Researcher: How does a nanobody grip a mostly helical surface where leucines and tyrosines lie among charged side chains? That is the problem posed by this site on the bacterial Fe-S assembly protein IscX.

The target is: MTEALYWDASYAVAKRLMTLYPDVDLETVTLRMIYNWVIALPEFQDDPQLANDELLEAIYQEWYEERNPL

The starting nanobody is: QVQLQESGGGLVQPGGSLRLSCAASGFRLSLLAMSWVRQAPGEGREWVSGIDTDEDRTDYADSVKGRFTIARDNVKNTLYLLMDSLKSDDTAVYYCAKLSFGGEMSDLSAVTSWGQGTQVTVSS

Here is the predicted structure of the unmutated complex.
């Protein structure tokens, strides 16, 4: 199993962020915060310049859903 | 299914006030920057005001500084434009706009979604 993370691996990225920032209040999270956290991950192997709204919003949504499972 | 729905426009006398609302759905307003843009009859779109996520920093076009106030309510997921000291030059359709990640708030090409607009008419 690879540890490498890419922008479009939204679920894996969200799970990693949850592990690192378990106390963060999702009501205060912005796309800029997600961007900065992801590019700082040692496992992140994608191009930082490829980030966009859809990719970052998908990571947020996976993080939100994992905290609030249906 | 991002949707932006403006309301609060109407007919008002010069010197009057209005509060515009923009109800957002399909995304959270707190995630990214938002702006108000207006279009007068026969004119191009003119950026009016923006609000950023960094400490809710706000900025205004020179033509509205000191008269307009942008605000957002993250609980209601609603963006506001409080307009005071209205002039006939403020007559326009006012649009709520969702900005792209990394886009400058005054850059109209950075808008990814628009509302349908609300008409503001300032007439003596």
């Amino acid at each position: 199993m690879t540890e490498a993370l890419y922008w479009d691996a939204s679920y894996a990225v969200a799970k990693r962020l949850m592990t690192l920032y378990p106390d963060v209040d999702l009501e205060t999270v912005t796309l800029r915060m997600i961007y900065n956290w992801v590019i700082a991950l040692p496992e992140f192997q994608d191009d930082p310049q490829l980030a966009n709204d859809e990719l970052l919003e998908a990571i947020y949504q996976e993080w939100y859903e994992e905290r609030n499972p249906l | 299914q991002v949707q932006l729905q403006e309301s609060g426009g109407g007919l008002v006398q010069p010197g009057g006030s209005l509060r515009l609302s923009c109800a957002a759905s399909g995304f959270r307003l707190s995630l990214l920057a938002m702006s108000w843009v207006r279009q007068a009859p026969g004119e191009g779109r003119e950026w009016v005001s923006g609000i950023d996520t960094d400490e809710d920093r706000t900025d205004y076009a020179d033509s509205v500084k000191g008269r307009f106030t942008i605000a957002r309510d993250n609980v209601k997921n609603t963006l506001y434009l409080l307009m005071d000291s209205l002039k006939s030059d403020d007559t326009a359709v006012y649009y709520c706009a969702k900005l792209s990640f990394g886009g400058e708030m005054s850059d109209l090409s950075a808008v990814t979604s628009w509302g349908q607009g609300t008409q503001v008419t300032v007439s003596s």

Modeller: It has to cover the nonpolar groups while leaving the charges paired or in water. All structures and outcomes here are computed, with no experiment behind them. Numbering is sequential along each chain and follows no antibody scheme.

In the binder's CDR1, Arg28 forms a salt bridge with target Glu27 and rests against Tyr60. Binder Leu31 touches target Thr30, Leu31 and Tyr60, and the two Leu31 backbones share a hydrogen bond. Binder Leu32 also meets target Leu31. In CDR2, Thr53 lies against target Thr30. In CDR3, Lys98 pairs with target Glu57, while Phe101 sits among target Leu31, Arg32, Tyr35, Asp53 and Leu56, with a backbone hydrogen bond to Asp53.

Researcher: Each design is compared with the incumbent, the best so far. Does F101I hold the target more tightly than the start?

Modeller: Seemingly not; its predicted grip loosens. Phenylalanine's contacts give way to an uncertain pose. Isoleucine is also hydrophobic, so I infer that shape matters: a branched chain may not cover target Leu31, Tyr35 and Leu56 as a flat ring does.

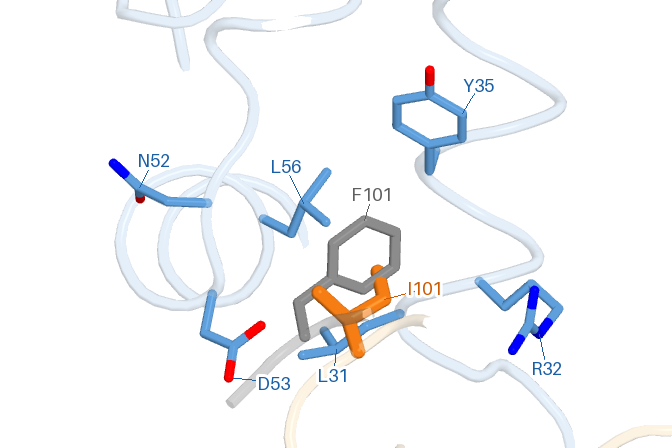
F101I is shown with the old side chain gray, the new one orange, and target residues including Leu31, Tyr35 and Leu56 blue. Only one of the repeated predictions is pictured each time, with dashes for its possible hydrogen bonds; the description keeps to bonds found in a majority of the models.

Researcher: What would you anticipate from D54T+F101G?

Modeller: A decline in predicted binding. Binder Asp54, in CDR2, has no stable contact to lose, whereas glycine removes the whole ring at 101. The nanobody can no longer be placed reliably. I suspect the missing ring, though the pair doesn't isolate it.

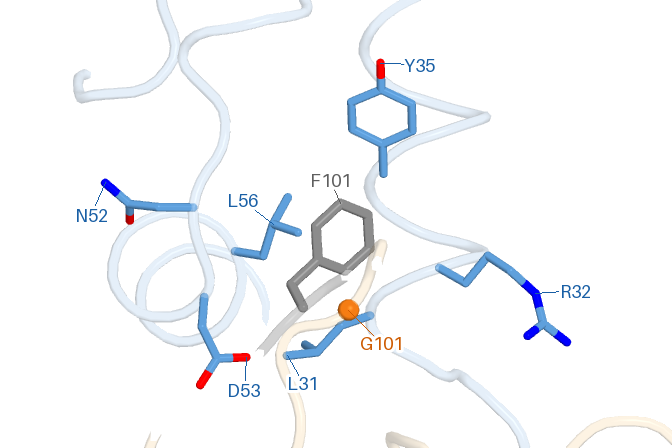
F101G is shown beside target Leu31, Tyr35, Asp53 and Leu56.

Researcher: Would swapping the incumbent for T53Y+F101V improve our hit?

Modeller: No, it is a predicted setback. Tyrosine adds bulk where binder Thr53 meets target Thr30, and valine offers less reach toward Tyr35 and Leu56. Either could hurt, and there is no trustworthy pose to tell them apart.

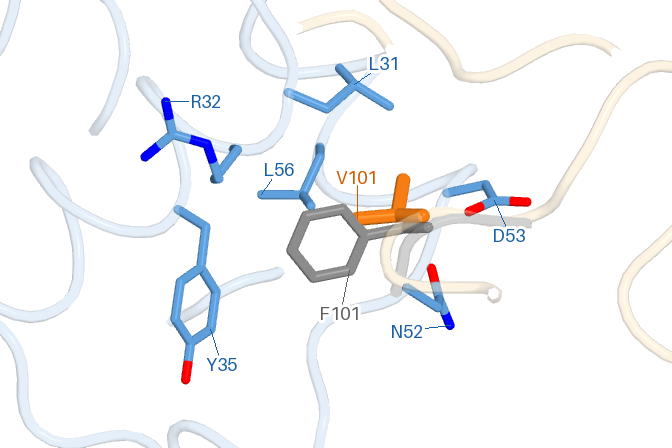
F101V is overlaid on the earlier design's pose, near target Leu31, Tyr35 and Leu56.

Researcher: Does F101H+T112H hold on more tightly?

Modeller: Apparently not; the modelled grip weakens. Binder Thr112, in CDR3, only grazes target Asp53 beforehand, and neither histidine can be located with confidence. Histidine keeps a ring at 101, but a smaller, more polar one that may suit the target's leucines poorly.

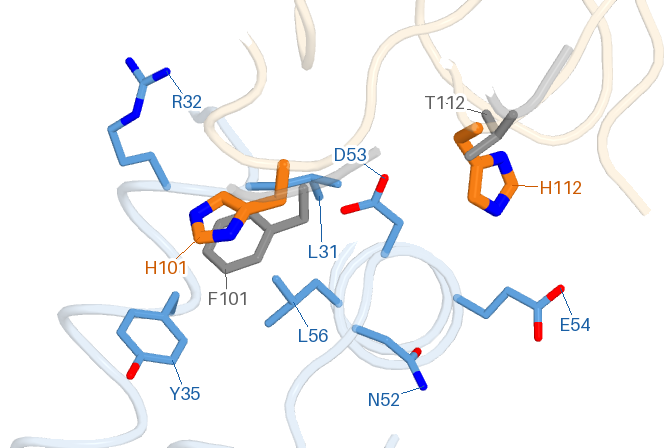
F101H+T112H is shown with target Leu31, Tyr35, Asp53, Glu54 and Leu56.

Researcher: If you tried F101K, what would you expect?

Modeller: Weaker computed binding. Lysine could in principle pair with target Asp53, but no dependable arrangement emerges. It probably costs too much to replace the ring with a charge beside target Leu31, Leu56 and the positive Arg32.

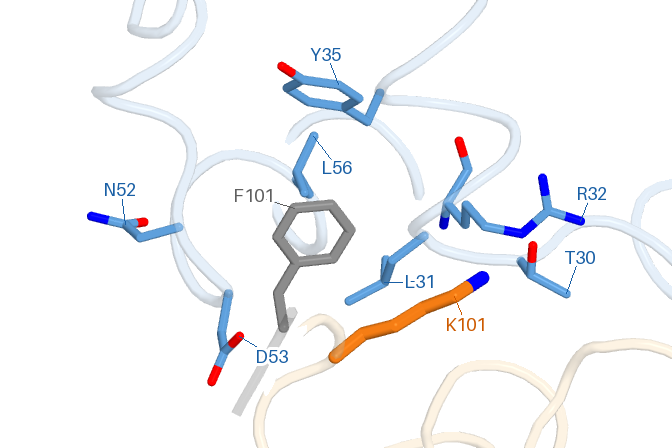
F101K is overlaid on the earlier design's pose, near target Leu31, Arg32, Asp53 and Leu56.

Researcher: Would F101P be an advance on the incumbent?

Modeller: No, a step back in the predictions, so the starting design stays. The pose is again unresolved. Proline removes the aromatic surface, restricts the backbone and lacks an amide hydrogen, which might disturb both the packing and the hydrogen bond to target Asp53.

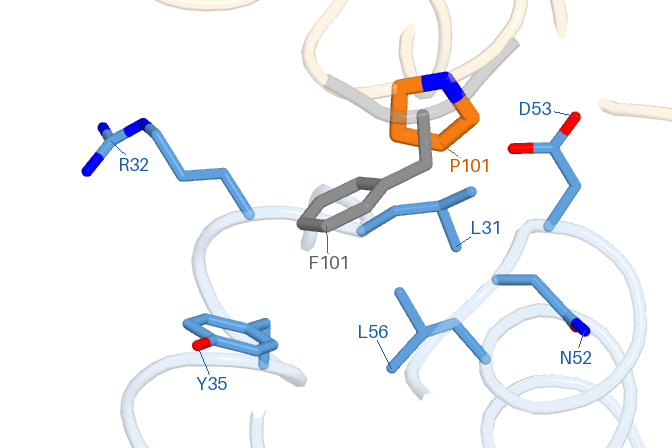
F101P is overlaid on the earlier design's pose, near target Tyr35, Asp53 and Leu56.

Researcher: Does G102D tighten the hold?

Modeller: Seemingly yes; predicted binding improves, and this becomes the incumbent. Neither glycine nor aspartate at this CDR3 position makes a lasting contact. Next door, binder Phe101 trades packing against target Arg32 for a backbone hydrogen bond to it, and now touches Ala51. Replacing a flexible glycine may steady the loop, an indirect benefit.

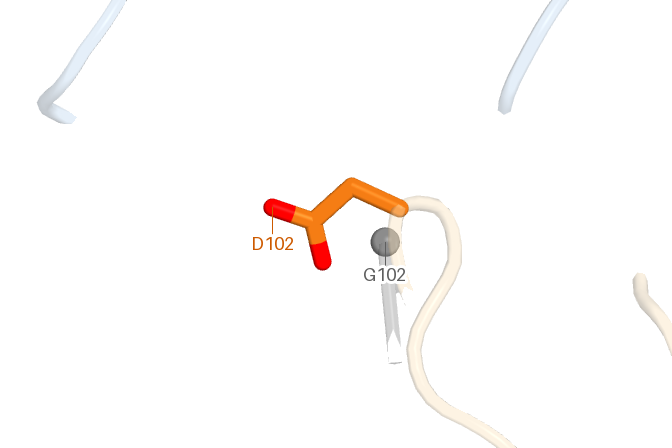
G102D is shown with no target residue close enough to draw.

Researcher: With Asp102 in place, what do you anticipate from L31W+F101W?

Modeller: An improvement in predicted binding, and both are carried forward. Binder Trp31 keeps the backbone bond to target Leu31 and the packing against Leu31 and Tyr60, exchanging Thr30 for Glu57. Trp101 retains target Leu31, Tyr35, Asn52, Asp53 and Leu56, leaves Ala51 and leans on Arg32. The backbone bond to Arg32 passes to binder Asp102. The broader rings plausibly cover more nonpolar surface, but neither can be credited alone.

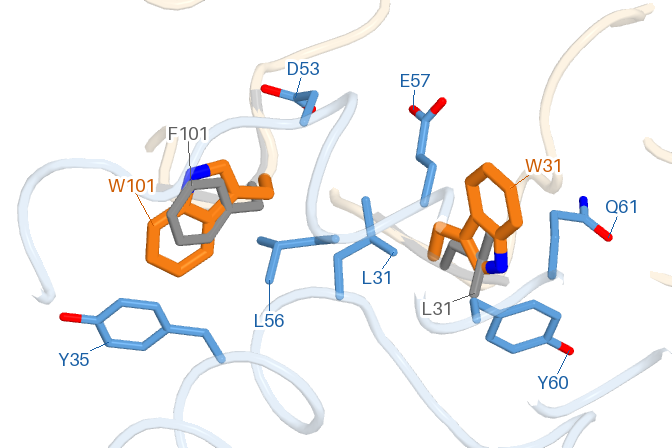
L31W+F101W is shown among target Leu31, Tyr35, Leu56, Glu57 and Tyr60.

Researcher: Would replacing that incumbent with W31F+D102G improve our hit?

Modeller: No, it is a large predicted setback. No reliable pose remains to compare with Trp31's packing or Asp102's bond to target Arg32. Restoring glycine undoes an earlier gain, and phenylalanine may span target Leu31, Glu57 and Tyr60 less well. Their shares of the loss are unknown.

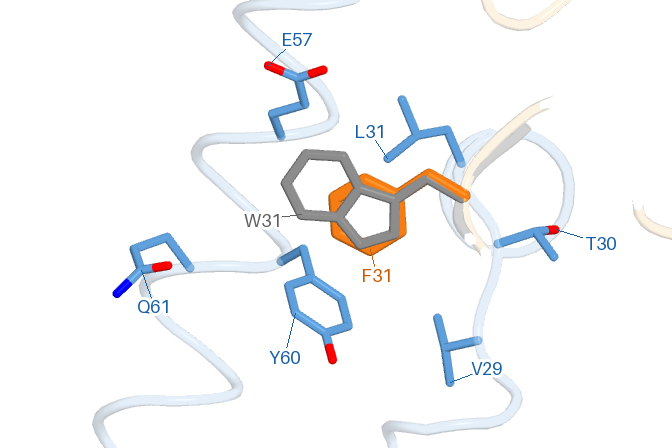
W31F is shown beside target Thr30, Leu31, Glu57 and Tyr60.

Researcher: Does D54Y grip more tightly?

Modeller: Seemingly not; the computed grip stays similar, and the incumbent stands. Neither aspartate nor tyrosine engages the target consistently here, which may be why trading a charge for a ring matters so little.

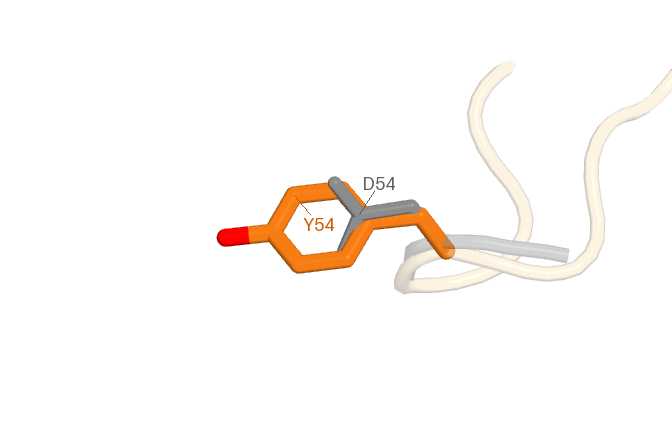
D54Y is shown with no target residue near enough to draw.

Researcher: What outcome would you expect from W101E?

Modeller: A steep decline in predicted binding. Tryptophan's contacts are replaced by no convincing placement at all. Glutamate would put a negative charge beside target Asp53 and the leucines, so lost packing and repulsion are both plausible causes.

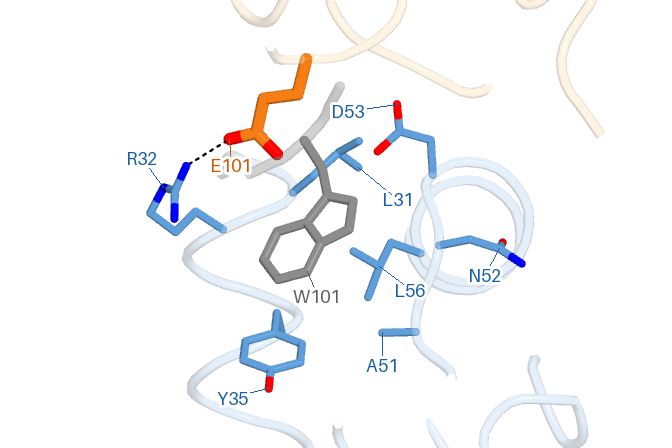
W101E is shown with target Leu31, Arg32, Tyr35, Asp53 and Leu56.

Researcher: Would W31M+D102Y improve on the incumbent?

Modeller: No, the predictions make it a major setback. Met31 keeps the backbone bond and contacts with target Leu31 and Tyr60, but loses Glu57. Tyr102 preserves the backbone bond to target Arg32. Binder Lys98 loses the salt bridge it has by now formed with target Asp53, while binder Leu32 gains contact with target Leu31, and Trp101 a backbone bond to Arg32. The losses may matter, but such mixed changes don't fully explain so large a drop.

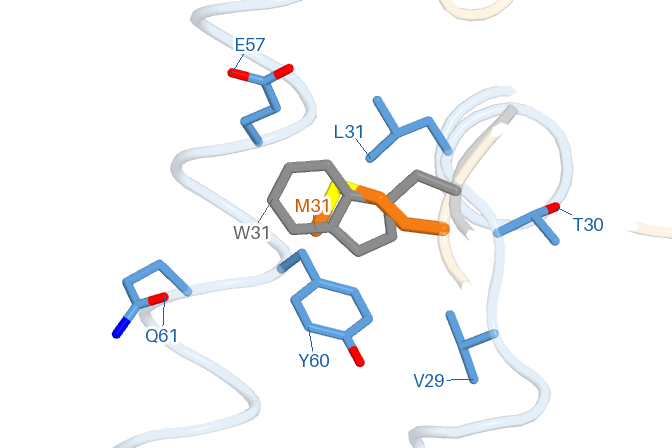
W31M is shown beside target Thr30, Leu31, Glu57 and Tyr60.

Researcher: Does T53P hold the target more firmly?

Modeller: Seemingly yes; the modelled grip strengthens, and proline is kept. Like threonine, it rests against target Thr30. The differences lie around target Arg32, which gains a salt bridge with binder Asp52 and backbone bonds with Trp101 and Gly103, while losing the one with Asp102. Proline may hold CDR2 in a favorable shape.

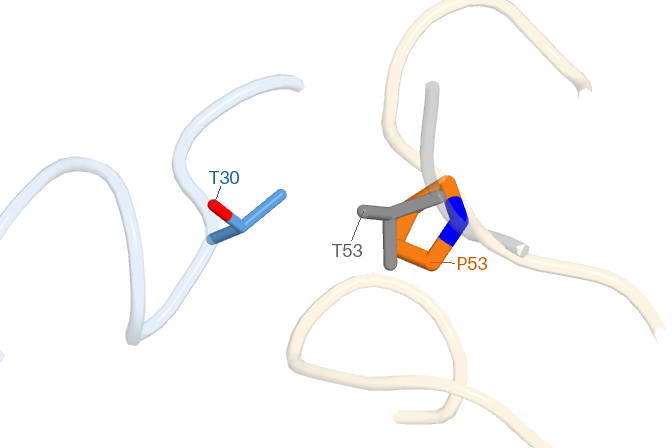
T53P is shown next to target Thr30.

Researcher: If you added A33V+D54Y, what would you anticipate?

Modeller: Essentially no change in predicted binding, so neither is adopted. Binder position 33, in CDR1, makes no persistent contact as alanine or valine. Tyr54 now reaches target Met33, but Arg32 loses its links to binder Asp52, Trp101's backbone and Gly103, regaining the one to Asp102. The gains and losses may cancel.

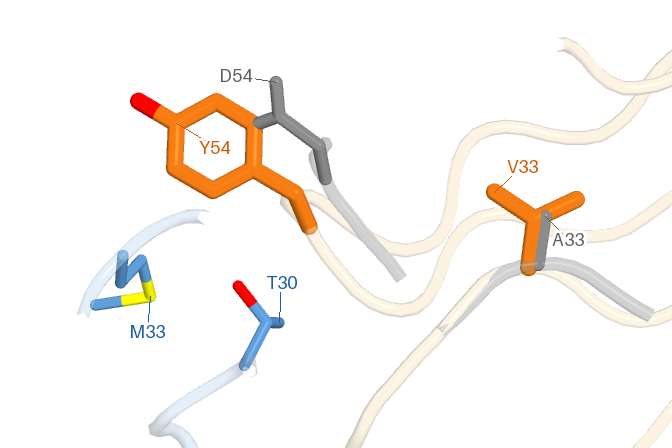
A33V+D54Y is shown with target Thr30 and Met33.

Researcher: Would trading the incumbent for R28P+W101F help?

Modeller: No, it is a computed setback. Pro28 gives up arginine's salt bridge with target Glu27 and its contact with Tyr60. Phe101 keeps most of tryptophan's neighbors, packing against target Ala51 instead of Arg32, and binder Gly103 loses its bond to Arg32. Losing Arg28 looks costly, but the smaller ring could contribute too.

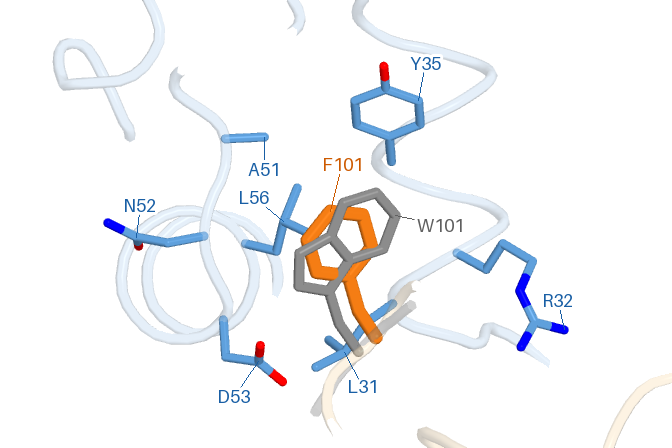
W101F is shown among target Leu31, Arg32, Tyr35, Ala51 and Leu56.

Researcher: Does L32V+D54Y hold on more tightly?

Modeller: Seemingly yes; predicted binding improves, and both are kept. Binder Leu32 only brushes target Leu31 and Asp53, whereas Val32 settles against Leu31. Tyr54, replacing an unengaged aspartate, lies against target Arg32 and Met33 and hydrogen-bonds to Asn36. Arg32 again exchanges its salt bridge with binder Asp52 and its bonds with Trp101 and Gly103 for a bond with Asp102. Since earlier designs with D54Y bring no gain, tyrosine's value may depend on neighbors such as Val32, or valine may supply the benefit itself.

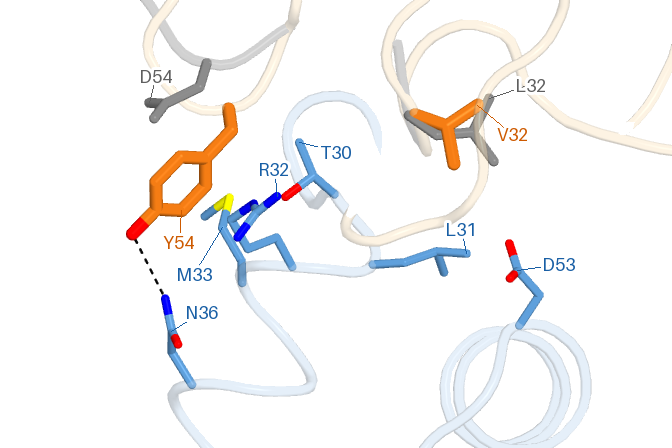
L32V+D54Y is shown with target Leu31, Arg32, Met33 and Asn36.

Researcher: Which design is best overall?

Modeller: The one carrying L31W+L32V+T53P+D54Y+F101W+G102D. It is predicted to bind far better than the start, with a confidently modelled interface.

Its sequence is: QVQLQESGGGLVQPGGSLRLSCAASGFRLSWVAMSWVRQAPGEGREWVSGIDPYEDRTDYADSVKGRFTIARDNVKNTLYLLMDSLKSDDTAVYYCAKLSWDGEMSDLSAVTSWGQGTQVTVSS

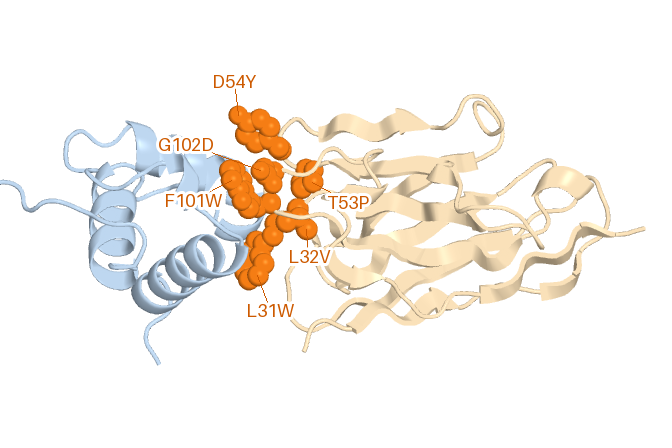
The whole final complex is shown with the target pale blue, the binder pale orange, and side chains that differ from the start as orange spheres.

Researcher: What does this target want from a binder?

Modeller: The predictions favor large aromatic side chains around target Leu31: binder Trp101 toward Tyr35 and Leu56, and Trp31 toward Glu57 and Tyr60, with backbone hydrogen bonds to target Asp53 and Leu31 respectively. Positive side chains accompany them, binder Arg28 pairing with target Glu27 and Lys98 with Asp53.

They also favor binder Asp102 and Pro53, perhaps for loop shape, and Val32 together with a Tyr54 that reaches target Met33 and Asn36. They argue against small, aliphatic, polar or charged replacements at 101. On the less direct evidence of paired substitutions, they also discourage shrinking Trp31 while replacing Asp102, or giving up Arg28 while shrinking Trp101.